The binder covers a surface of a streptococcal PqqD family protein where strands and loops run alongside a helical region. The binder is a nanobody (VHH), and both chains are numbered sequentially as shown, not by an antibody scheme. All structures and binding outcomes here are computed, not measured in a laboratory.

Target sequence: MKIFSKKHKLEIKKIENGAIVFDKSTGYYFQTNEIGVKILLMLSENMSEEEIAISLSKEFKEDLANIKEDILLFMNSLKESRIL

Starting nanobody: ELQLVESGGGLVQAGGSLTVSCAASGRPISDFLMGWSRQAPGKERELVAGITSGGSIYYADTVKGRFTISRDNAKNTLYLQMNSLKPEDTAMYYCAAGDGWPLKILKMYWGQGTQVTVSG

The two are predicted to dock like this:
Amino acid sequence: MKIFSKKHKLEIKKIENGAIVFDKSTGYYFQTNEIGVKILLMLSENMSEEEIAISLSKEFKEDLANIKEDILLFMNSLKESRIL
Amino acid sequence: ELQLVESGGGLVQAGGSLTVSCAASGRPISDFLMGWSRQAPGKERELVAGITSGGSIYYADTVKGRFTISRDNAKNTLYLQMNSLKPEDTAMYYCAAGDGWPLKILKMYWGQGTQVTVSG
């Protein structure tokens, strides 16, 4: 599965226990779980962090505040690795 | 601090085989998402193969069935066995290690690369 952001060419490579995400522009790669893949897909569709949180909260029937915290941690990881 | 050194590249005929190695020191490779990527002049980087700390393996469609990634934890070495080589496999091959948690990117470690050239 491939995801292209406006700043980076991200490719999602399915593996048995999740996915490997490869940034073709930097050569960076990392492992993520199914939730991380969904966040990346929504980001590629230009969804805001708030829109992503609402969508995930509805899909998993989870408290919105907890979802927002998880999204913040994920987004910070992407920024620290210069993927965003 | 993890250190990675690739070796084993060279010139090989199309249809031939070659094994590239990535010797690691400083930390056990079993702690990392280990992988091989490649880049040819004028081409984008490609993730060729990866092996997670838990042993799950990925291969690019372009190499599936021809390449085998493996690791030897006792020698702290990652391998890529390349069979049925094609001129299109010509590239600089890079070993890399990610210290990634599923929702966190901590640090990436790279080697200097080893050149593989496949003549047709």

Each trial makes one or more swaps in the parent, meaning the best design so far, and is compared with it.

## Trial 1: L33H and A96P

Q: Is the target predicted to be bound less tightly after L33H in CDR1 and A96P in CDR3?

A: Yes, less tightly, so the starting design remains the parent. Neither design can be placed reliably on the target, so contacts cannot explain the difference.

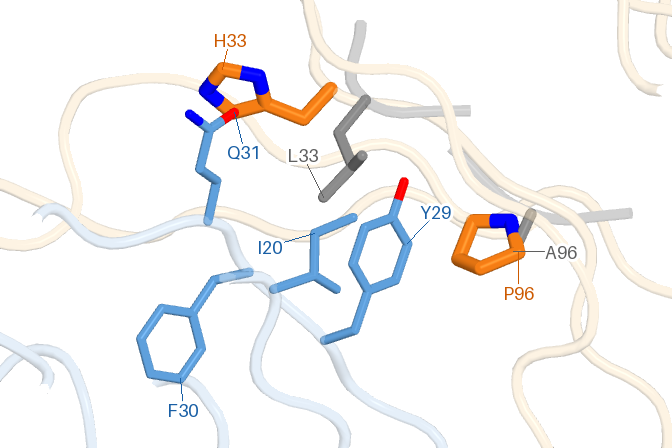
L33H and A96P, with old side chains in gray, new ones in orange, and target Ile20, Tyr29, Phe30 and Gln31 in blue. Here and below, any dashes link polar atoms that lie close in one sampled model; a bond that most other predictions lack is treated as absent in the text.

## Trial 2: M34W, S56F and A96G

Q: Would I regret ordering M34W in CDR1, S56F in CDR2 and A96G in CDR3?

A: Probably; predicted binding gets worse. The swaps add two bulky aromatics and remove a methyl group, but the binding geometry is still uncertain and none can be singled out. All are dropped.

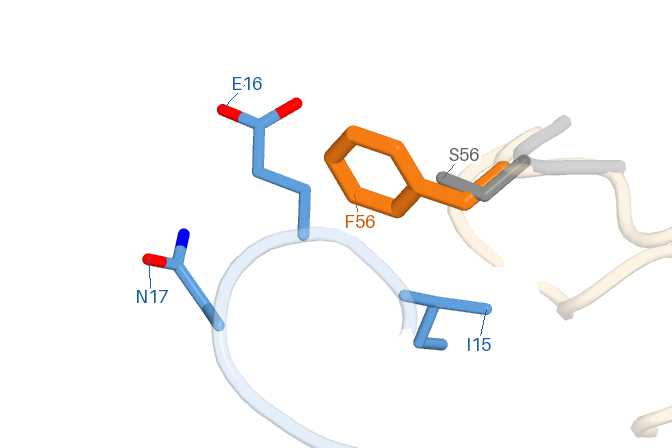
S56F with target Ile15, Glu16 and Asn17.

## Trial 3: G98N

Q: I only have budget for variants expected to improve binding. Does G98N in CDR3 qualify?

A: It qualifies; predicted binding goes up, and this becomes the parent. The nanobody now takes a credible position, with its Asn98 resting against target Phe30. Asparagine offers a side chain where glycine has none and restricts the backbone more, and either effect may help settle the loop.

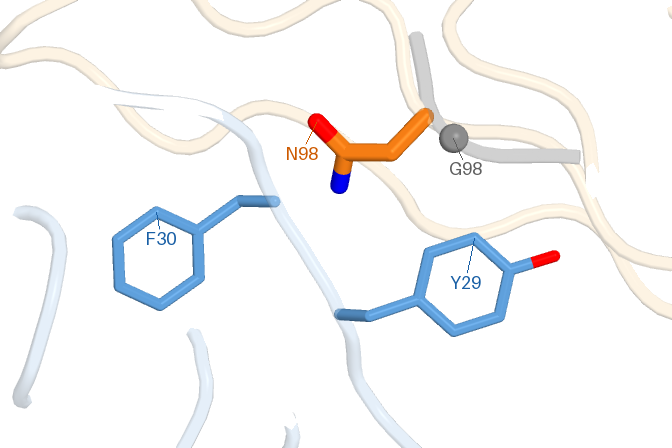
G98N with target Tyr29 and Phe30.

## Trial 4: L33F, G100T and I105D

Q: Is a variant with L33F in CDR1 and G100T and I105D in CDR3 predicted to bind worse than the parent?

A: Yes, worse, and it is set aside. In the parent, Leu33 nestles against target Ile20, Tyr29, Phe30 and Gln31, while binder Gly100 only grazes that glutamine. Binder Ile105 lies against target Phe30, Phe74, Ser77 and Leu78, and its backbone hydrogen-bonds to the serine.

The variant has no dependable placement. A charged aspartate probably suits that greasy patch poorly, and phenylalanine may crowd the leucine's site, but the effects cannot be separated.

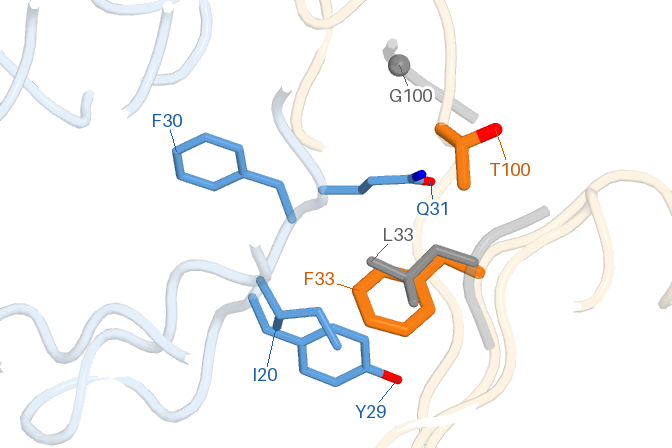
L33F and G100T with target Ile20, Tyr29, Phe30 and Gln31.

## Trial 5: L33G

Q: Does L33G in CDR1 leave predicted binding intact?

A: No, it severely impairs modelled binding, and the parent stays. Glycine removes the side chain that meets target Ile20, Tyr29, Phe30 and Gln31, and the nanobody no longer docks convincingly. Because this swap comes alone, it suggests that the leucine's hydrophobic packing is a main support of the interface.

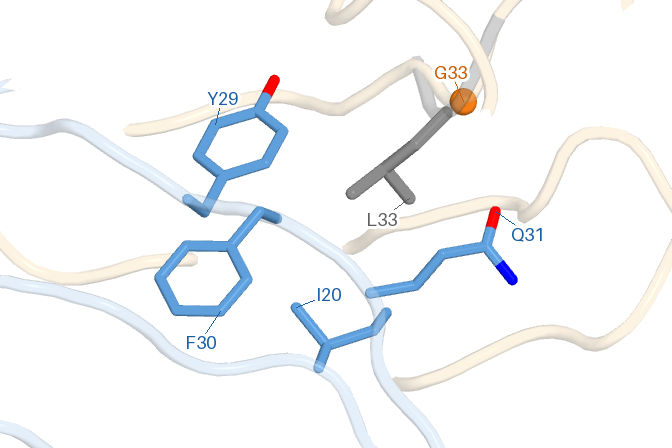
L33G, laid onto the parent's pose, with target Ile20, Tyr29, Phe30 and Gln31.

## Trial 6: A97G, W101S and L106R

Q: Do the CDR3 swaps A97G, W101S and L106R undermine what the parent already does well?

A: No, they are predicted to build on it, and all three carry forward. Binder position 97 skims target Tyr29 before and after. Binder Trp101 leans on target Gln31 and Thr32, whereas serine only brushes the glutamine. Binder Arg106 keeps the leucine's faint contact with target Ser81 and also grazes target Tyr28. Elsewhere, binder Trp110 leaves target Gly27.

Packing is mostly lost, so the contacts do not explain the gain.

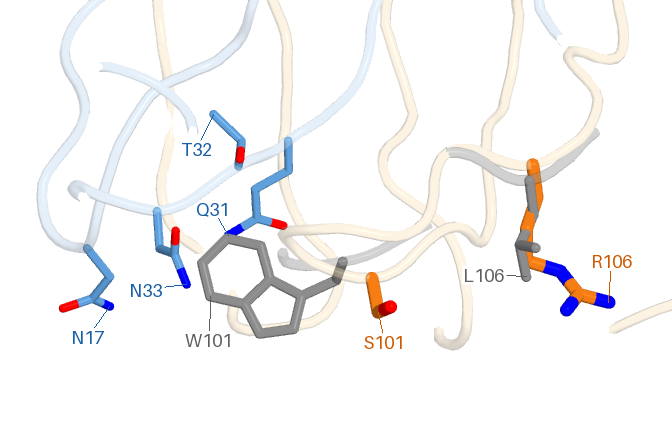
W101S and L106R with target Asn17, Gln31, Thr32 and Asn33.

## Trial 7: L33Q, K104N and I105M

Q: Should I expect the target to be bound less tightly after L33Q in CDR1 with K104N and I105M in CDR3?

A: Yes, far less tightly in the prediction, so none is kept. The parent's Lys104 hardly reaches target Ser77, but its Leu33 and Ile105 both press on target Phe30 and its surroundings. The variant cannot be positioned with confidence. A polar glutamine and a flexible methionine may be poor substitutes for those branched hydrophobic side chains, though neither is tested alone.

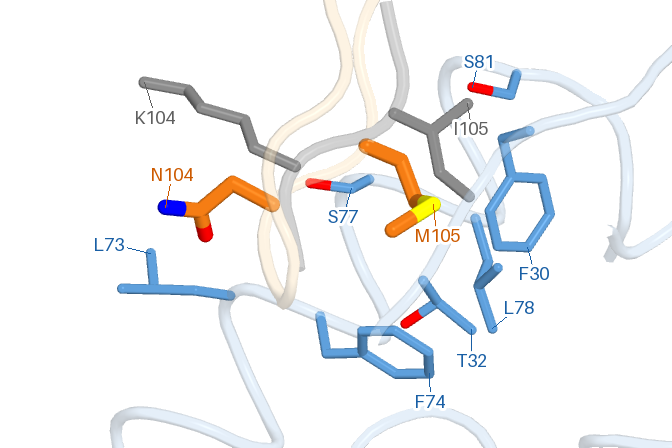
I105M and K104N with target residues including Phe30, Phe74, Ser77 and Leu78.

## Trial 8: G35A, G97N and I105L

Q: Is G35A in CDR1, with G97N and I105L in CDR3, an order I'd regret?

A: Probably; computed binding gets much worse, and the parent stands. Binder Gly35 has a backbone hydrogen bond to target Tyr29, which alanine trades for packing. Binder Asn97 and Leu33 gain backbone bonds to that tyrosine, but binder Leu47 loses touch with it, and binder Pro102 lets go of target Thr32.

At binder position 105, leucine keeps target Phe30 and Ser81 but loses Phe74, Ser77 and Leu78. The new bonds seem not to make up for a shifted fit along the strand and helix.

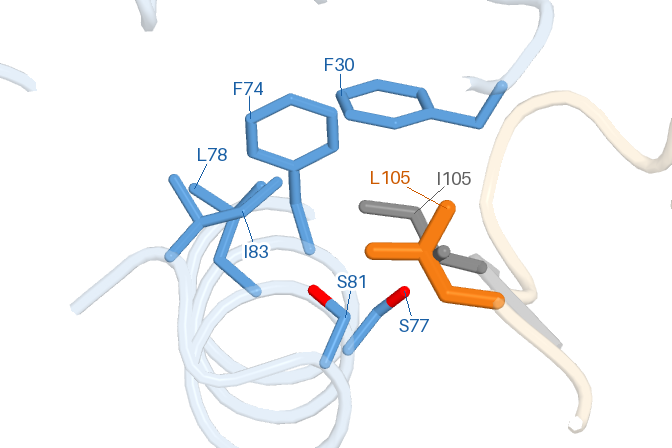
I105L with target Phe30, Phe74, Ser77, Leu78, Ser81 and Ile83.

## Trial 9: I57L and K104H

Q: My budget covers only predicted improvements. Does I57L in CDR2 with K104H in CDR3 qualify?

A: It doesn't; predicted binding is about flat, and the parent is unchanged. Binder position 57 just brushes target Ile15 either way, as binder position 104 does target Ser77. Such marginal contact probably explains the tolerance.

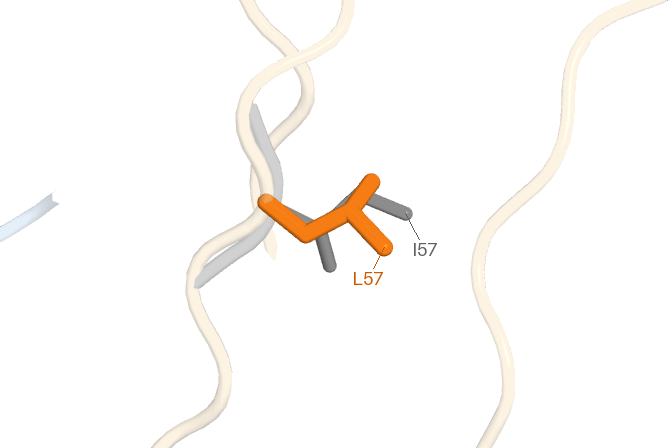
I57L, with no target residue near enough to be drawn.

## Trial 10: L33M and M108Y

Q: Is the variant with L33M in CDR1 and M108Y in CDR3 modelled as a worse binder than the parent?

A: Yes, it is predicted to be far worse and is dropped. Methionine at binder position 33 retains target Ile20 and Tyr29 but gives up Phe30 and Gln31. Binder Tyr108 keeps the old packing against target Tyr28 and Tyr29 and adds a hydrogen bond to the backbone of target Gly27.

Meanwhile, binder Asn98 loses its bond to the backbone of target Tyr29, and binder Ile105 leaves target Phe74. Shape may matter as much as greasiness at position 33, although the tyrosine could share the blame.

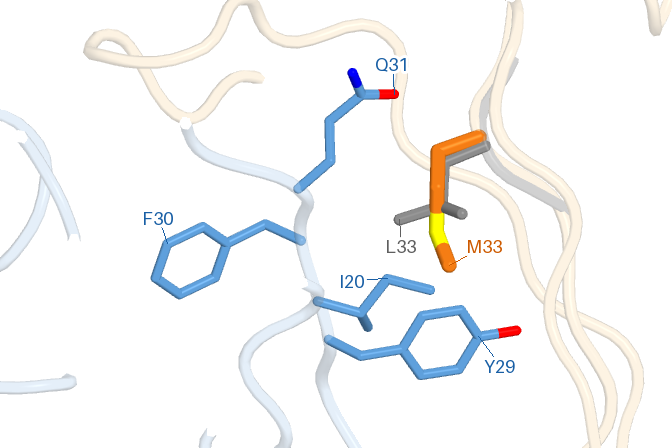
L33M with target Ile20, Tyr29, Phe30 and Gln31.

## Trial 11: A96D

Q: Does A96D in CDR3 leave modelled binding intact?

A: No, predicted binding suffers badly, so alanine stays. Aspartate preserves the packing and backbone hydrogen bond with target Tyr29 and even adds a hydrogen bond to it. However, binder Arg45 loses its bond to the backbone of target Ser25 and its packing against target Thr26. Burying a charge beside an aromatic ring probably costs more than the new bond repays.

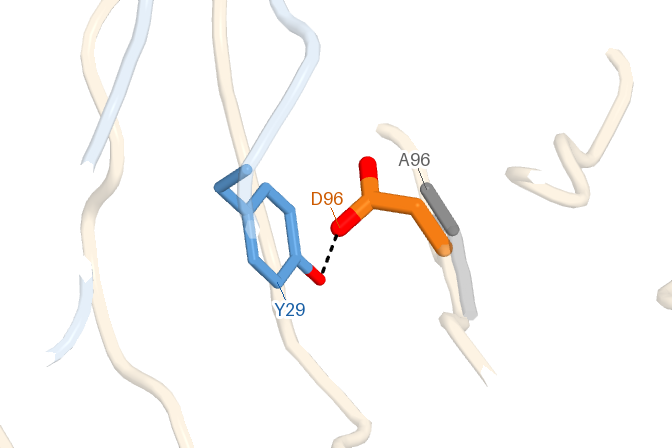
A96D with target Tyr29.

## Trial 12: Y58F and S101R

Q: Do Y58F in CDR2 and S101R in CDR3 undermine the parent's predicted hold on the target?

A: Yes, they are computed to undermine it greatly, and neither is kept. Binder Tyr58 rests on target Lys13, whereas phenylalanine lies against target Ile15 and Ile20. That lysine gains a bond to the backbone of binder Tyr59 and a salt bridge with binder Asp61, but also nears the like charge of binder Lys64.

Binder Arg101, like the serine, scarcely meets target Gln31. Nearby, CDR3 loses its hydrogen bond to target Thr32 and its packing against target Asp70 and Phe74. Contacts gained around CDR2 may come at CDR3's expense.

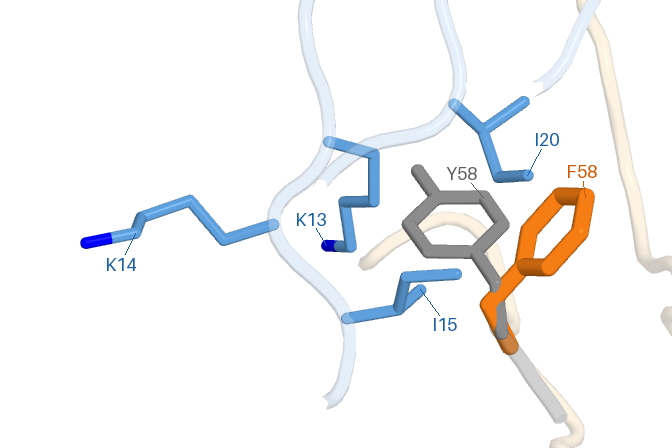
Y58F with target Lys13, Lys14, Ile15 and Ile20.

## Trial 13: S56R and R106Q

Q: In the prediction, is the target bound less tightly after S56R in CDR2 and R106Q in CDR3?

A: Yes, modelled binding is weaker, and the parent remains. Binder Ser56 only skims target Ile15, Glu16 and Asn17, while arginine packs against the glutamate, forms a salt bridge with it and bonds to its backbone. Binder Gln106 still grazes target Ser81 but no longer Tyr28, and binder Asn98 loses its bond to the backbone of target Tyr29. That central loss may outweigh a salt bridge at the rim, where water competes for charges.

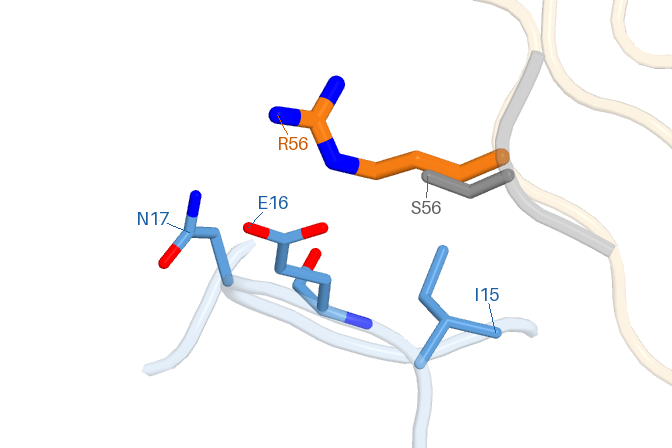
S56R with target Ile15, Glu16 and Asn17.

## Trial 14: I105V and R106G

Q: Would I regret ordering the CDR3 swaps I105V and R106G?

A: No, predicted binding improves, and this becomes the parent. Valine keeps the backbone bond to target Ser77 and most of the isoleucine's packing, exchanging target Phe74 for Ile83. Binder Gly106 retains only a slight contact with target Ser81. Binder Asn98 regains packing against target Phe30, while binder Leu103 leaves target Asp70. Smaller residues may let the loop seat better, but neither swap can take the credit alone.

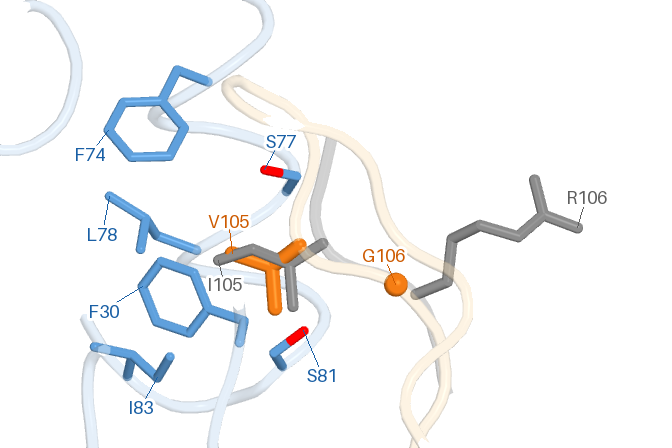
I105V and R106G with target Phe30, Phe74, Ser77, Leu78, Ser81 and Ile83.

## Trial 15: M34T and Y58W

Q: If I pay only for expected gains, does M34T in CDR1 with Y58W in CDR2 qualify?

A: It doesn't; computed binding is roughly level, so the parent stays. Binder position 34 hardly contacts target Tyr29 with either residue. Tryptophan keeps the tyrosine's packing against target Lys13 and adds Ile15. Binder Thr52 and Leu103 also reach target Ile20 and Ile35, respectively, but the extra contact brings no evident benefit.

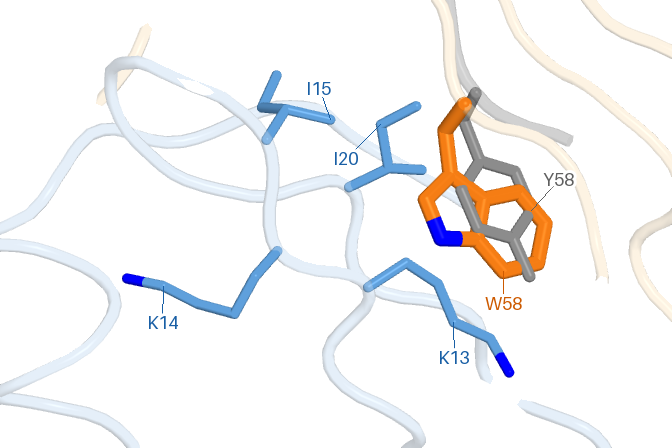
Y58W with target Lys13, Lys14, Ile15 and Ile20.

## Trial 16: L103M and V105I

Q: Is the CDR3 variant with L103M and V105I expected to bind worse than the parent?

A: No, they are predicted to be comparable, and the parent is retained. Methionine keeps the leucine's contact with target Phe74 and extends to target Asn33 and Ile35. Isoleucine holds target Phe30, Ser77 and Leu78 but loses Ser81 and Ile83. The swaps may offset each other, or each may matter little.

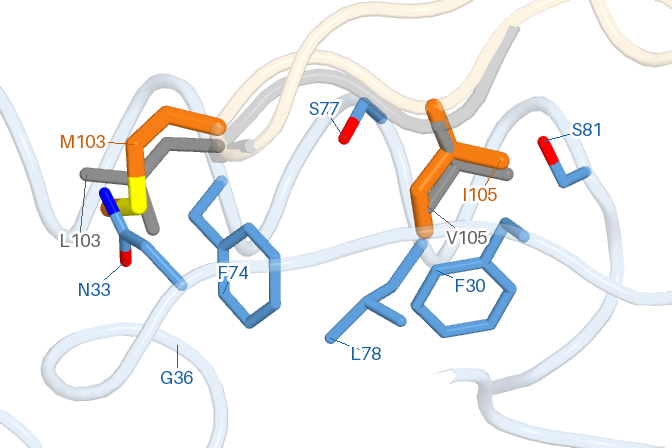
V105I and L103M with target residues including Phe30, Asn33, Phe74, Ser77 and Leu78.

## The best design

The best design comes from trial 14. It differs from the start by A97G, G98N, W101S, I105V and L106G, all in CDR3. It is predicted to bind far better than the start, with moderate confidence in the modelled interface.

Final nanobody: ELQLVESGGGLVQAGGSLTVSCAASGRPISDFLMGWSRQAPGKERELVAGITSGGSIYYADTVKGRFTISRDNAKNTLYLQMNSLKPEDTAMYYCAGNDGSPLKVGKMYWGQGTQVTVSG

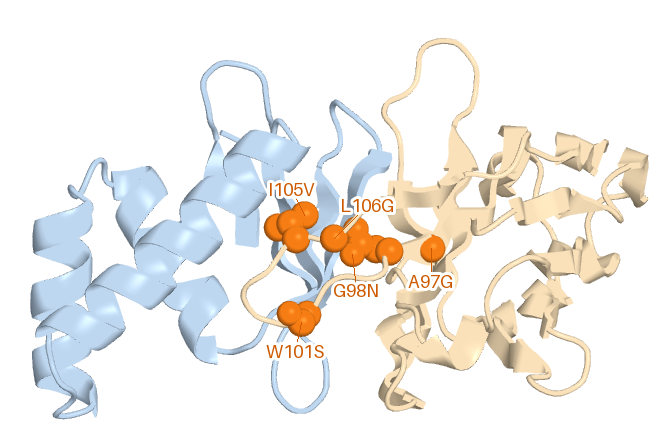
The whole final complex, with the target in pale blue, the binder in pale orange and side chains that differ from the start as orange spheres.

## What this target wants

The predictions favor a binder that grips the target strand around Tyr29 and Phe30. Binder Leu33 has the clearest support: glycine alone is very costly, and every combination that replaces the leucine also fares worse. Binder Gly35 and Ala96 make backbone bonds to target Tyr29 and are best left as they are. Asparagine is favored over glycine at binder position 98, where it bonds to the strand's backbone and lies against target Phe30.

Between that phenylalanine and the target helix carrying Ser77 and Leu78, the predictions favor valine or isoleucine, both beta-branched, at binder position 105. Aspartate, methionine and leucine appear there only in poorer variants, though always alongside other swaps.

Around this core, binder Pro102 holds target Thr32, binder Leu103 meets target Phe74, and binder Met108 and Trp110 cover target Tyr28. The nanobody's framework residues Glu44, Arg45 and Leu47 engage the target around Phe22 and Lys24, the glutamate through a salt bridge. Lightly engaged binder positions 34, 57 and 104 tolerate some change.

The predictions argue against putting a negative charge at binder position 96, replacing binder Leu33, or accepting new bonds at the rim when central contacts are lost in exchange.